Interviewer: The target is an SCP2 domain-containing protein: MSLDAVTAGLKEKIGEDCGLGAILKFDFGDEGHIVLDATQVPNVISNDDIEAQCTMALSLENFMLMAEGKLDGTMAFMSGKLKIQGDMGIAMKLGPLLA

The starting minibinder is: MAKKIIKDLEKEIEGVKVDDPKKILRIFERYLKKLERIRDKDNKELEGPEERFYELLDLLEDYFKKNPDAEAIRLGKHFLYDFLKNFAEFIENQ

Backbone model:
Amino acid sequence: MSLDAVTAGLKEKIGEDCGLGAILKFDFGDEGHIVLDATQVPNVISNDDIEAQCTMALSLENFMLMAEGKLDGTMAFMSGKLKIQGDMGIAMKLGPLLA
Amino acid sequence: MAKKIIKDLEKEIEGVKVDDPKKILRIFERYLKKLERIRDKDNKELEGPEERFYELLDLLEDYFKKNPDAEAIRLGKHFLYDFLKNFAEFIENQ
Repeated sequence: MSLDAVTAGLKEKIGEDCGLGAILKFDFGDEGHIVLDATQVPNVISNDDIEAQCTMALSLENFMLMAEGKLDGTMAFMSGKLKIQGDMGIAMKLGPLLA
Repeated sequence: MAKKIIKDLEKEIEGVKVDDPKKILRIFERYLKKLERIRDKDNKELEGPEERFYELLDLLEDYFKKNPDAEAIRLGKHFLYDFLKNFAEFIENQ
């Protein structure tokens, strides 16, 4: 699954207003990144490397498993597949949005 | 055994007010230690969850300091509970 396809899928899932009120980065390492700027409506989702209030580092594959409901976010964090930096509140609010 | 620890946790945190986030964090740390004692410390296949939970405690301490309102604290409390429940289930399935 390519970064472009995953980015498009996230745009579909999140919609125009997700209520986070913050900037969140998904850091896939060598596979790239997705930045969700939810400080505005409509949300801006891009692959630009912008400073974020919360960074969630995980593999692109594990991100897709989480989005498909095949990998629980708490389990991903507990097992070390997901690393979180910055504002934990943003990460906790994201879980219900991806379900 | 791990299941009973989670049931005891449920009873203890039910009565804890959201106006003392340090107490909430201390309670969850105590229950993590209870779960650790059930699990074999030499089992290398289980390493990591305790370190991740201590990281979560640090992250939530900062979050509660910045967000002292009841809703923010309830959210963190729920996530702490969910983590320990999953850890207990992991232990039971070893």

Designer: All structures and effects of sequence changes here are computed predictions, not measurements.

Interviewer: Is the binder weaker or stronger with the swaps R52N and N86H?

Designer: Stronger, by prediction. On binder helix 3, R52 rests against the target's F77 and M78, whereas N52 hydrogen-bonds to their backbone and to target K83. On helix 4, N86 touches only target M75, while H86 also reaches T74 and M78 and hydrogen-bonds to D72. Either swap could be responsible, and both enter the parent sequence.

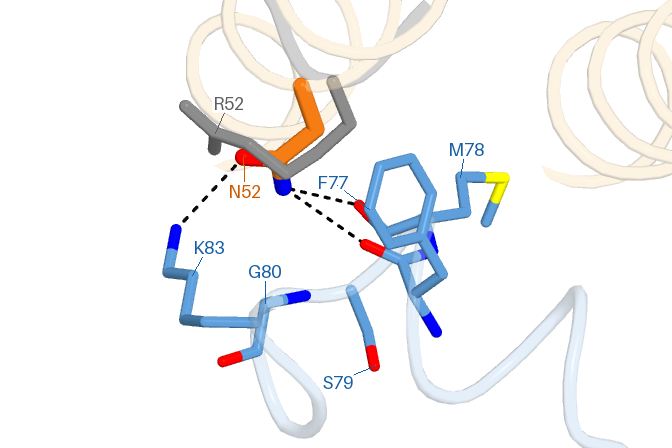
R52N, with the old side chain in gray, the new in orange, and target residues including F77, M78 and K83 in blue. In every panel, a dashed line is a polar contact in that particular model; the text follows the consensus of the predictions, so the two can differ.

Interviewer: Are Y63D, F79Y and F87Y together neutral for binding?

Designer: No, they are predicted to be detrimental. Binder Y63 lies against target G89 and M92. D63 gains a hydrogen bond to the G89 backbone but leaves M92 and sits near target D87, where like charges probably repel. Y79 keeps target M92 but loses T74 and M88, and either ring at binder position 87 only grazes target M78. The parent sequence stands.

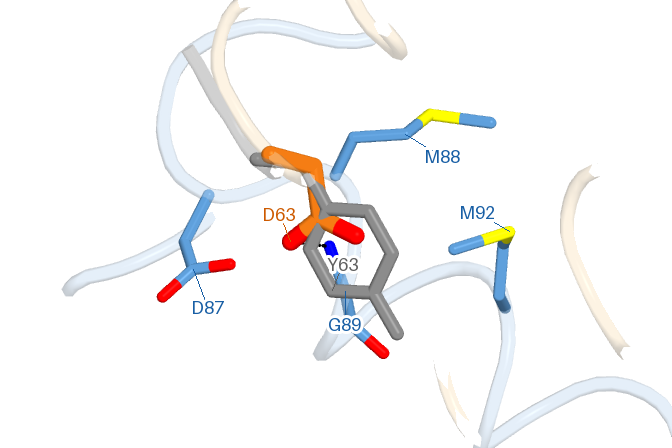
Y63D beside target D87, M88, G89 and M92.

Interviewer: Does a variant with L59F and F83Y outperform the parent sequence?

Designer: No, its modelled binding is far worse. At binder position 59, phenylalanine keeps target M88 but loses F77. Y83 retains target F77 and M78 and adds T74, yet binder L60 and F79 come away from target M88. The extra bulk may disturb a close fit.

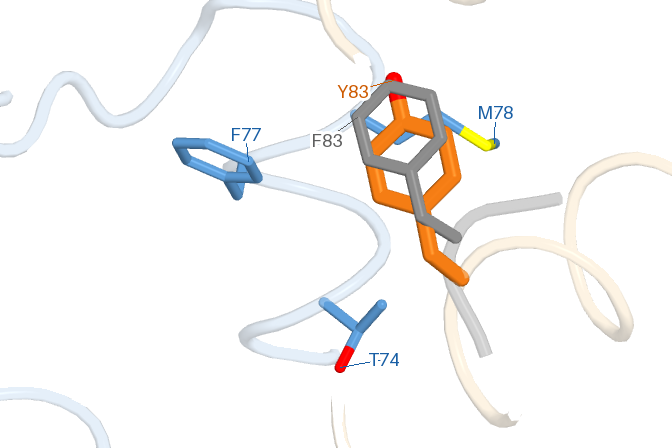
F83Y beside target T74, F77 and M78.

Interviewer: What are L60A, L75I and H86Y likely to do to binding?

Designer: Likely diminish it greatly. In the parent sequence, both leucines touch target M92, L60 also meets target M88, and H86 hydrogen-bonds to target D72. The variant has no reliable placement, so its contacts are unknown. Alanine may leave a hydrophobic gap, but this step cannot separate the swaps.

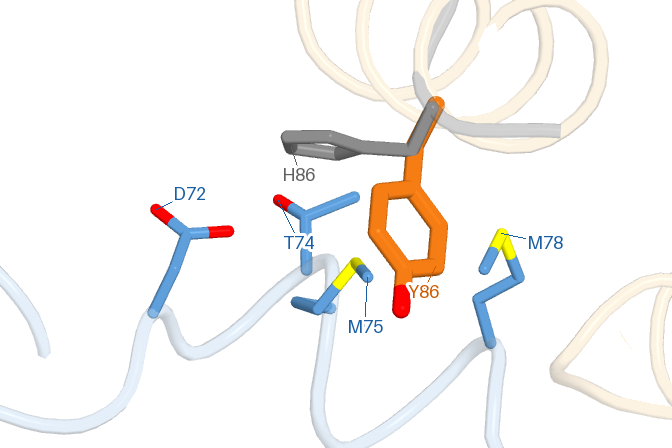
H86Y, with the variant laid onto the earlier design's pose, near target D72, T74, M75 and M78.

Interviewer: Could N52W and D82Q boost binding?

Designer: No, they likely reduce it sharply. Binder N52 hydrogen-bonds to the target's backbone and K83, and binder D82 touches target T74. The new arrangement is too uncertain to read, though a bulky tryptophan would plausibly struggle to reproduce asparagine's bonds.

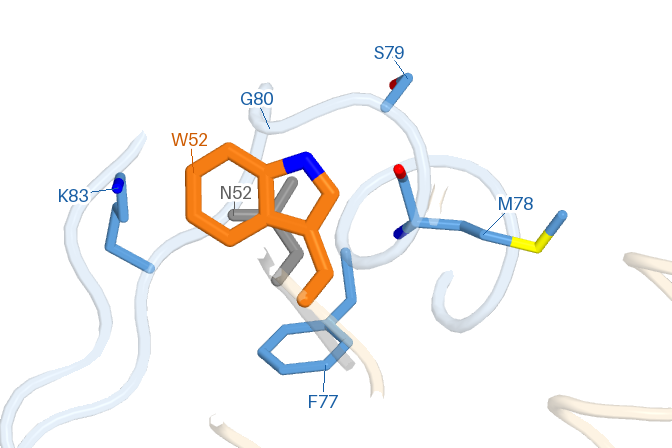
N52W near target F77, M78 and K83.

Interviewer: Evaluate the effect of P49T, N52T and F83L on affinity.

Designer: Predicted affinity decreases steeply. T49 touches target M78 as proline does, and L83 keeps target F77 and M78 while adding T74. T52 holds the backbone bond to target M78 but loses those to F77 and K83. Threonine's shorter reach may matter, as may the loss of binder F83's ring.

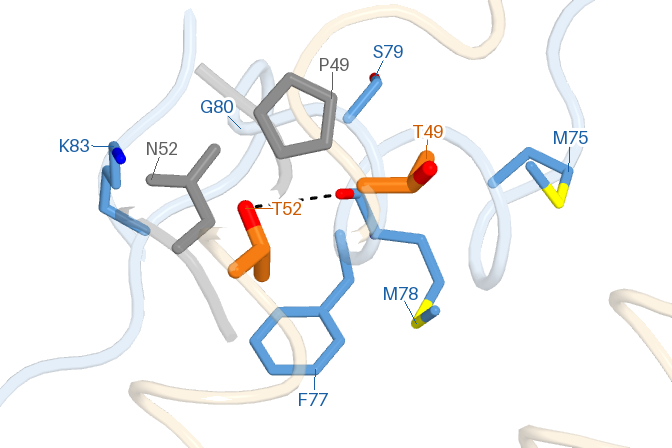
N52T and P49T with target residues including F77, M78 and K83.

Interviewer: Weaker or stronger with L60G and F79I?

Designer: Much weaker, as modelled. Binder L60 and F79 both cover target M88 and M92, from helices 3 and 4 respectively. No dependable complex emerges for the variant. Glycine removes a side chain and tends to destabilize helices, while isoleucine offers less surface than phenylalanine, so both could contribute.

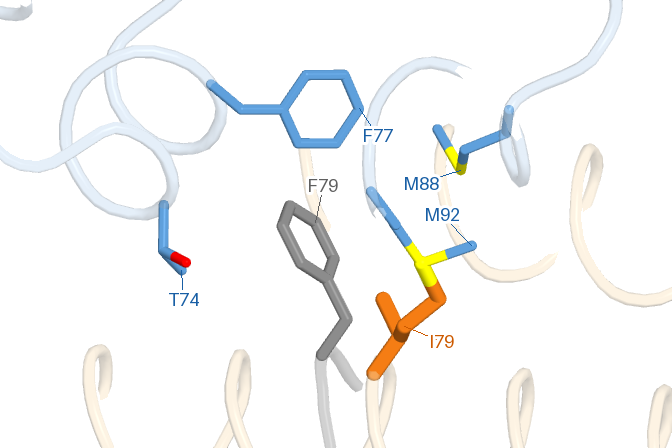
F79I near target T74, F77, M88 and M92.

Interviewer: Is the pair P49N and D82Q a neutral change?

Designer: No, it is predicted to be very detrimental. Binder P49 sits against target M78, whereas N49 only brushes M78 and S79. Q82 likewise has a fainter contact with target T74, and binder L60 loses target M88. These modest shifts don't fully explain so large a drop.

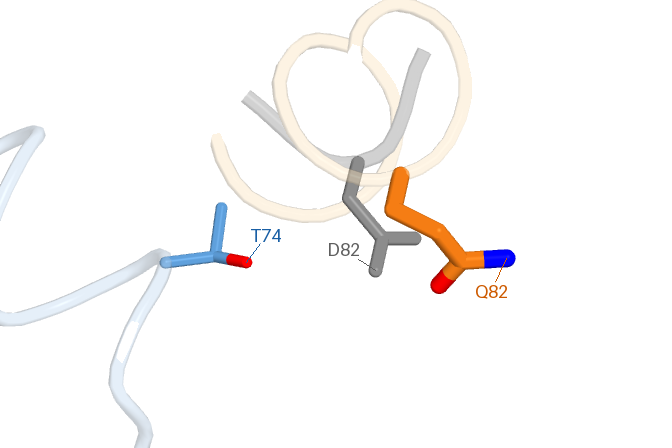
D82Q beside target T74.

Interviewer: Does the variant with L56W and F79M bind better than the parent sequence?

Designer: No, it is expected to underperform badly. Binder L56 nestles against target F77 and M88, and binder F79 spans target T74, M88 and M92. The variant cannot be placed with confidence, so crowding by tryptophan and poorer coverage by flexible methionine are only possibilities.

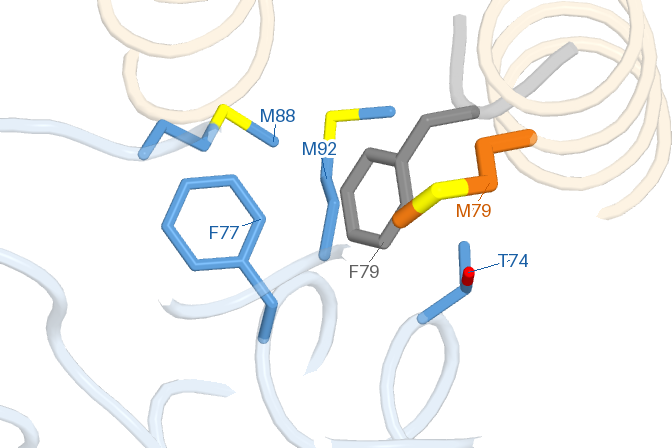
F79M near target T74, F77, M88 and M92.

Interviewer: What are L75F and F79W likely to do?

Designer: Likely diminish binding. F75 touches target M92 just as leucine does. W79 keeps phenylalanine's partners and adds target F77, while binder F90 loses target M78. The contacts give no clear cause, but enlarging these two side chains together brings no predicted benefit.

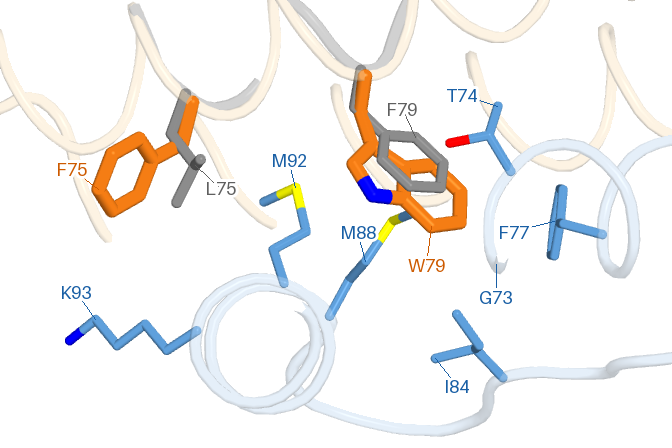
F79W and L75F with target residues including T74, F77, M88 and M92.

Interviewer: Could D82K and F83Q tighten the binder's hold?

Designer: No, they likely loosen it a great deal. K82 only skims target T74, which aspartate rests against. Q83 hydrogen-bonds to that threonine but gives up phenylalanine's contacts with target F77 and M78. A polar amide probably covers this oily patch poorly.

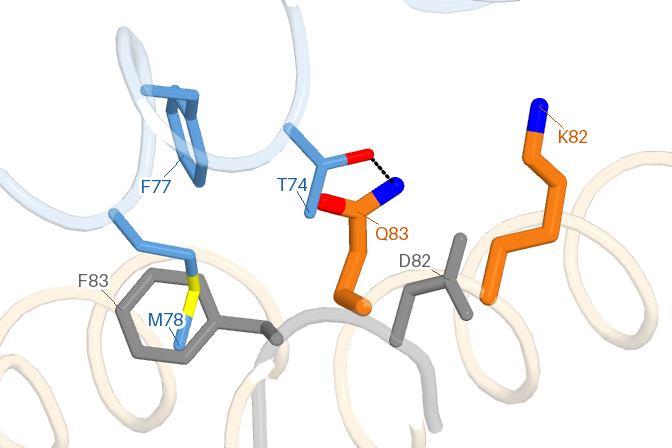
F83Q and D82K beside target T74, F77 and M78.

Interviewer: How do Y63H, F83V and F90E affect affinity?

Designer: Computed affinity falls a long way. H63 keeps target G89 but loses M92, V83 exchanges target F77 for T74, and E90 has no lasting contact where phenylalanine meets target M78. Each swap sheds hydrophobic surface, which plausibly adds up. The parent sequence still carries only R52N and N86H.

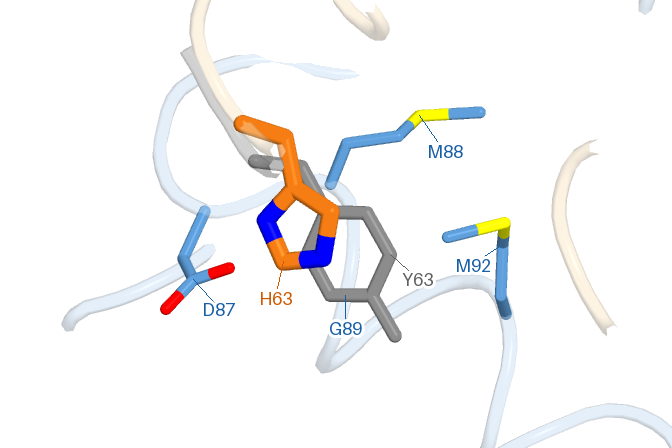
Y63H beside target D87, M88, G89 and M92.

Interviewer: Weaker or stronger with G15K, D82K and H86Y?

Designer: Stronger, in the prediction. K82 keeps target T74 and forms a salt bridge with target D72, putting a positive charge where the binder had a negative one. Y86 preserves histidine's contacts, including the hydrogen bond to D72, and also leans against that aspartate. Binder position 15, on helix 1, makes no stable target contact either way.

All three join the parent sequence. The D72 contacts are the likeliest explanation, though no swap is isolated. D82K and H86Y each appear in a much poorer earlier step, so the accompanying swaps seem to matter.

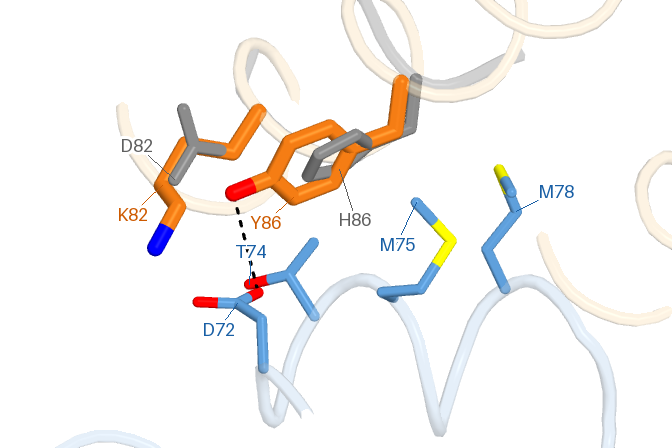
H86Y and D82K beside target D72, T74, M75 and M78.

Interviewer: Are F28M and G76A neutral on this parent sequence?

Designer: No, they are modelled as detrimental. Neither residue at binder position 28, on helix 2, engages the target steadily. A76 presses on target M92, which glycine hardly reaches, and binder K66 gains a salt bridge to target D87, while binder L46 loses target M78. Those contacts don't account for the decline.

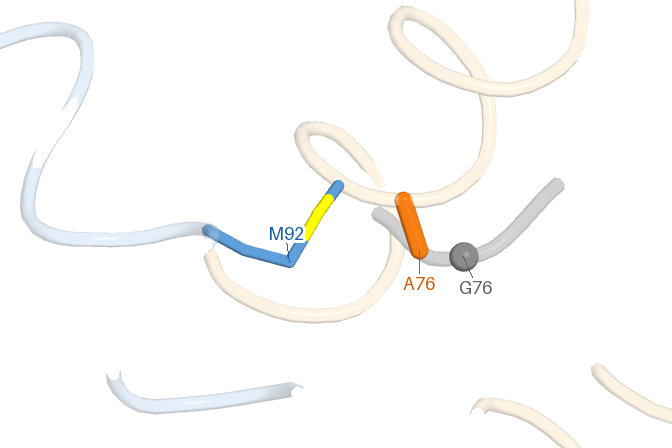
G76A beside target M92.

Interviewer: Does a variant with L60R and G76H outperform the parent sequence?

Designer: No, its predicted binding is far poorer. Binder L60 covers target M88 and M92, with binder G76 at the edge of M92. There is no trustworthy arrangement for the variant, but a charge and a bulky ring plausibly fit badly against these methionines.

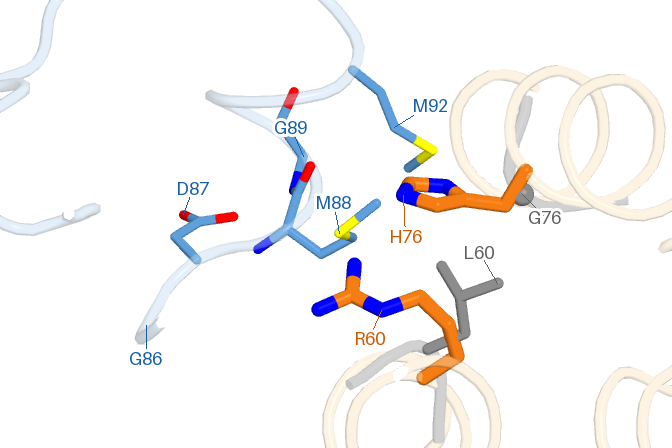
L60R and G76H, with the variant laid onto the earlier design's pose, near target D87, M88 and M92.

Interviewer: What are P49T and F83L likely to do to binding?

Designer: Likely diminish it severely. Binder position 49 only grazes target M78 before and after. L83 keeps target M78 and gains T74 but loses F77, and binder Y86 loses its hydrogen bond to target D72. This suggests that the ring of binder F83 helps seat helix 4, although losing the proline could also hurt.

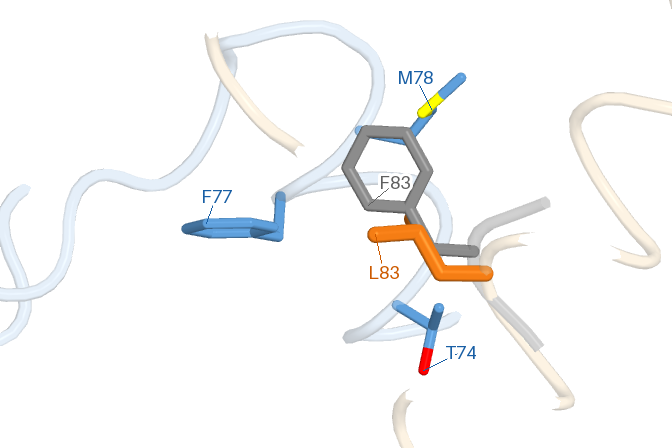
F83L beside target T74, F77 and M78.

Interviewer: Which design comes out best overall?

Designer: The one carrying G15K, R52N, D82K and N86Y relative to the start. It has a confidently modelled interface and far better predicted binding than the starting design: MAKKIIKDLEKEIEKVKVDDPKKILRIFERYLKKLERIRDKDNKELEGPEENFYELLDLLEDYFKKNPDAEAIRLGKHFLYKFLKYFAEFIENQ

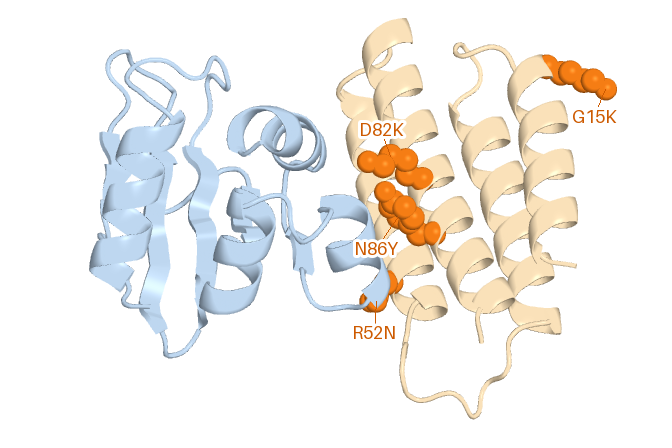
The whole final complex, with the target pale blue, the binder pale orange and side chains that differ from the start as orange spheres.

Interviewer: What does this target want from a binder?

Designer: The predictions favor a closely fitted hydrophobic face over target F77, M78, M88 and M92. The binder supplies it with leucines at 56, 59, 60 and 75, phenylalanines at 79 and 83, and tyrosine at 63. Around that face they favor matched polar groups: a small amide at binder position 52 for the target's backbone and K83, and lysine at 82 with tyrosine at 86 for target D72.

They disfavor shrinking, enlarging or adding polarity to the central side chains, and placing acids near target D72 or D87. Every variant that changes binder L60, F79 or F83 fares worse, though always with other swaps alongside, so each position's preference remains an inference.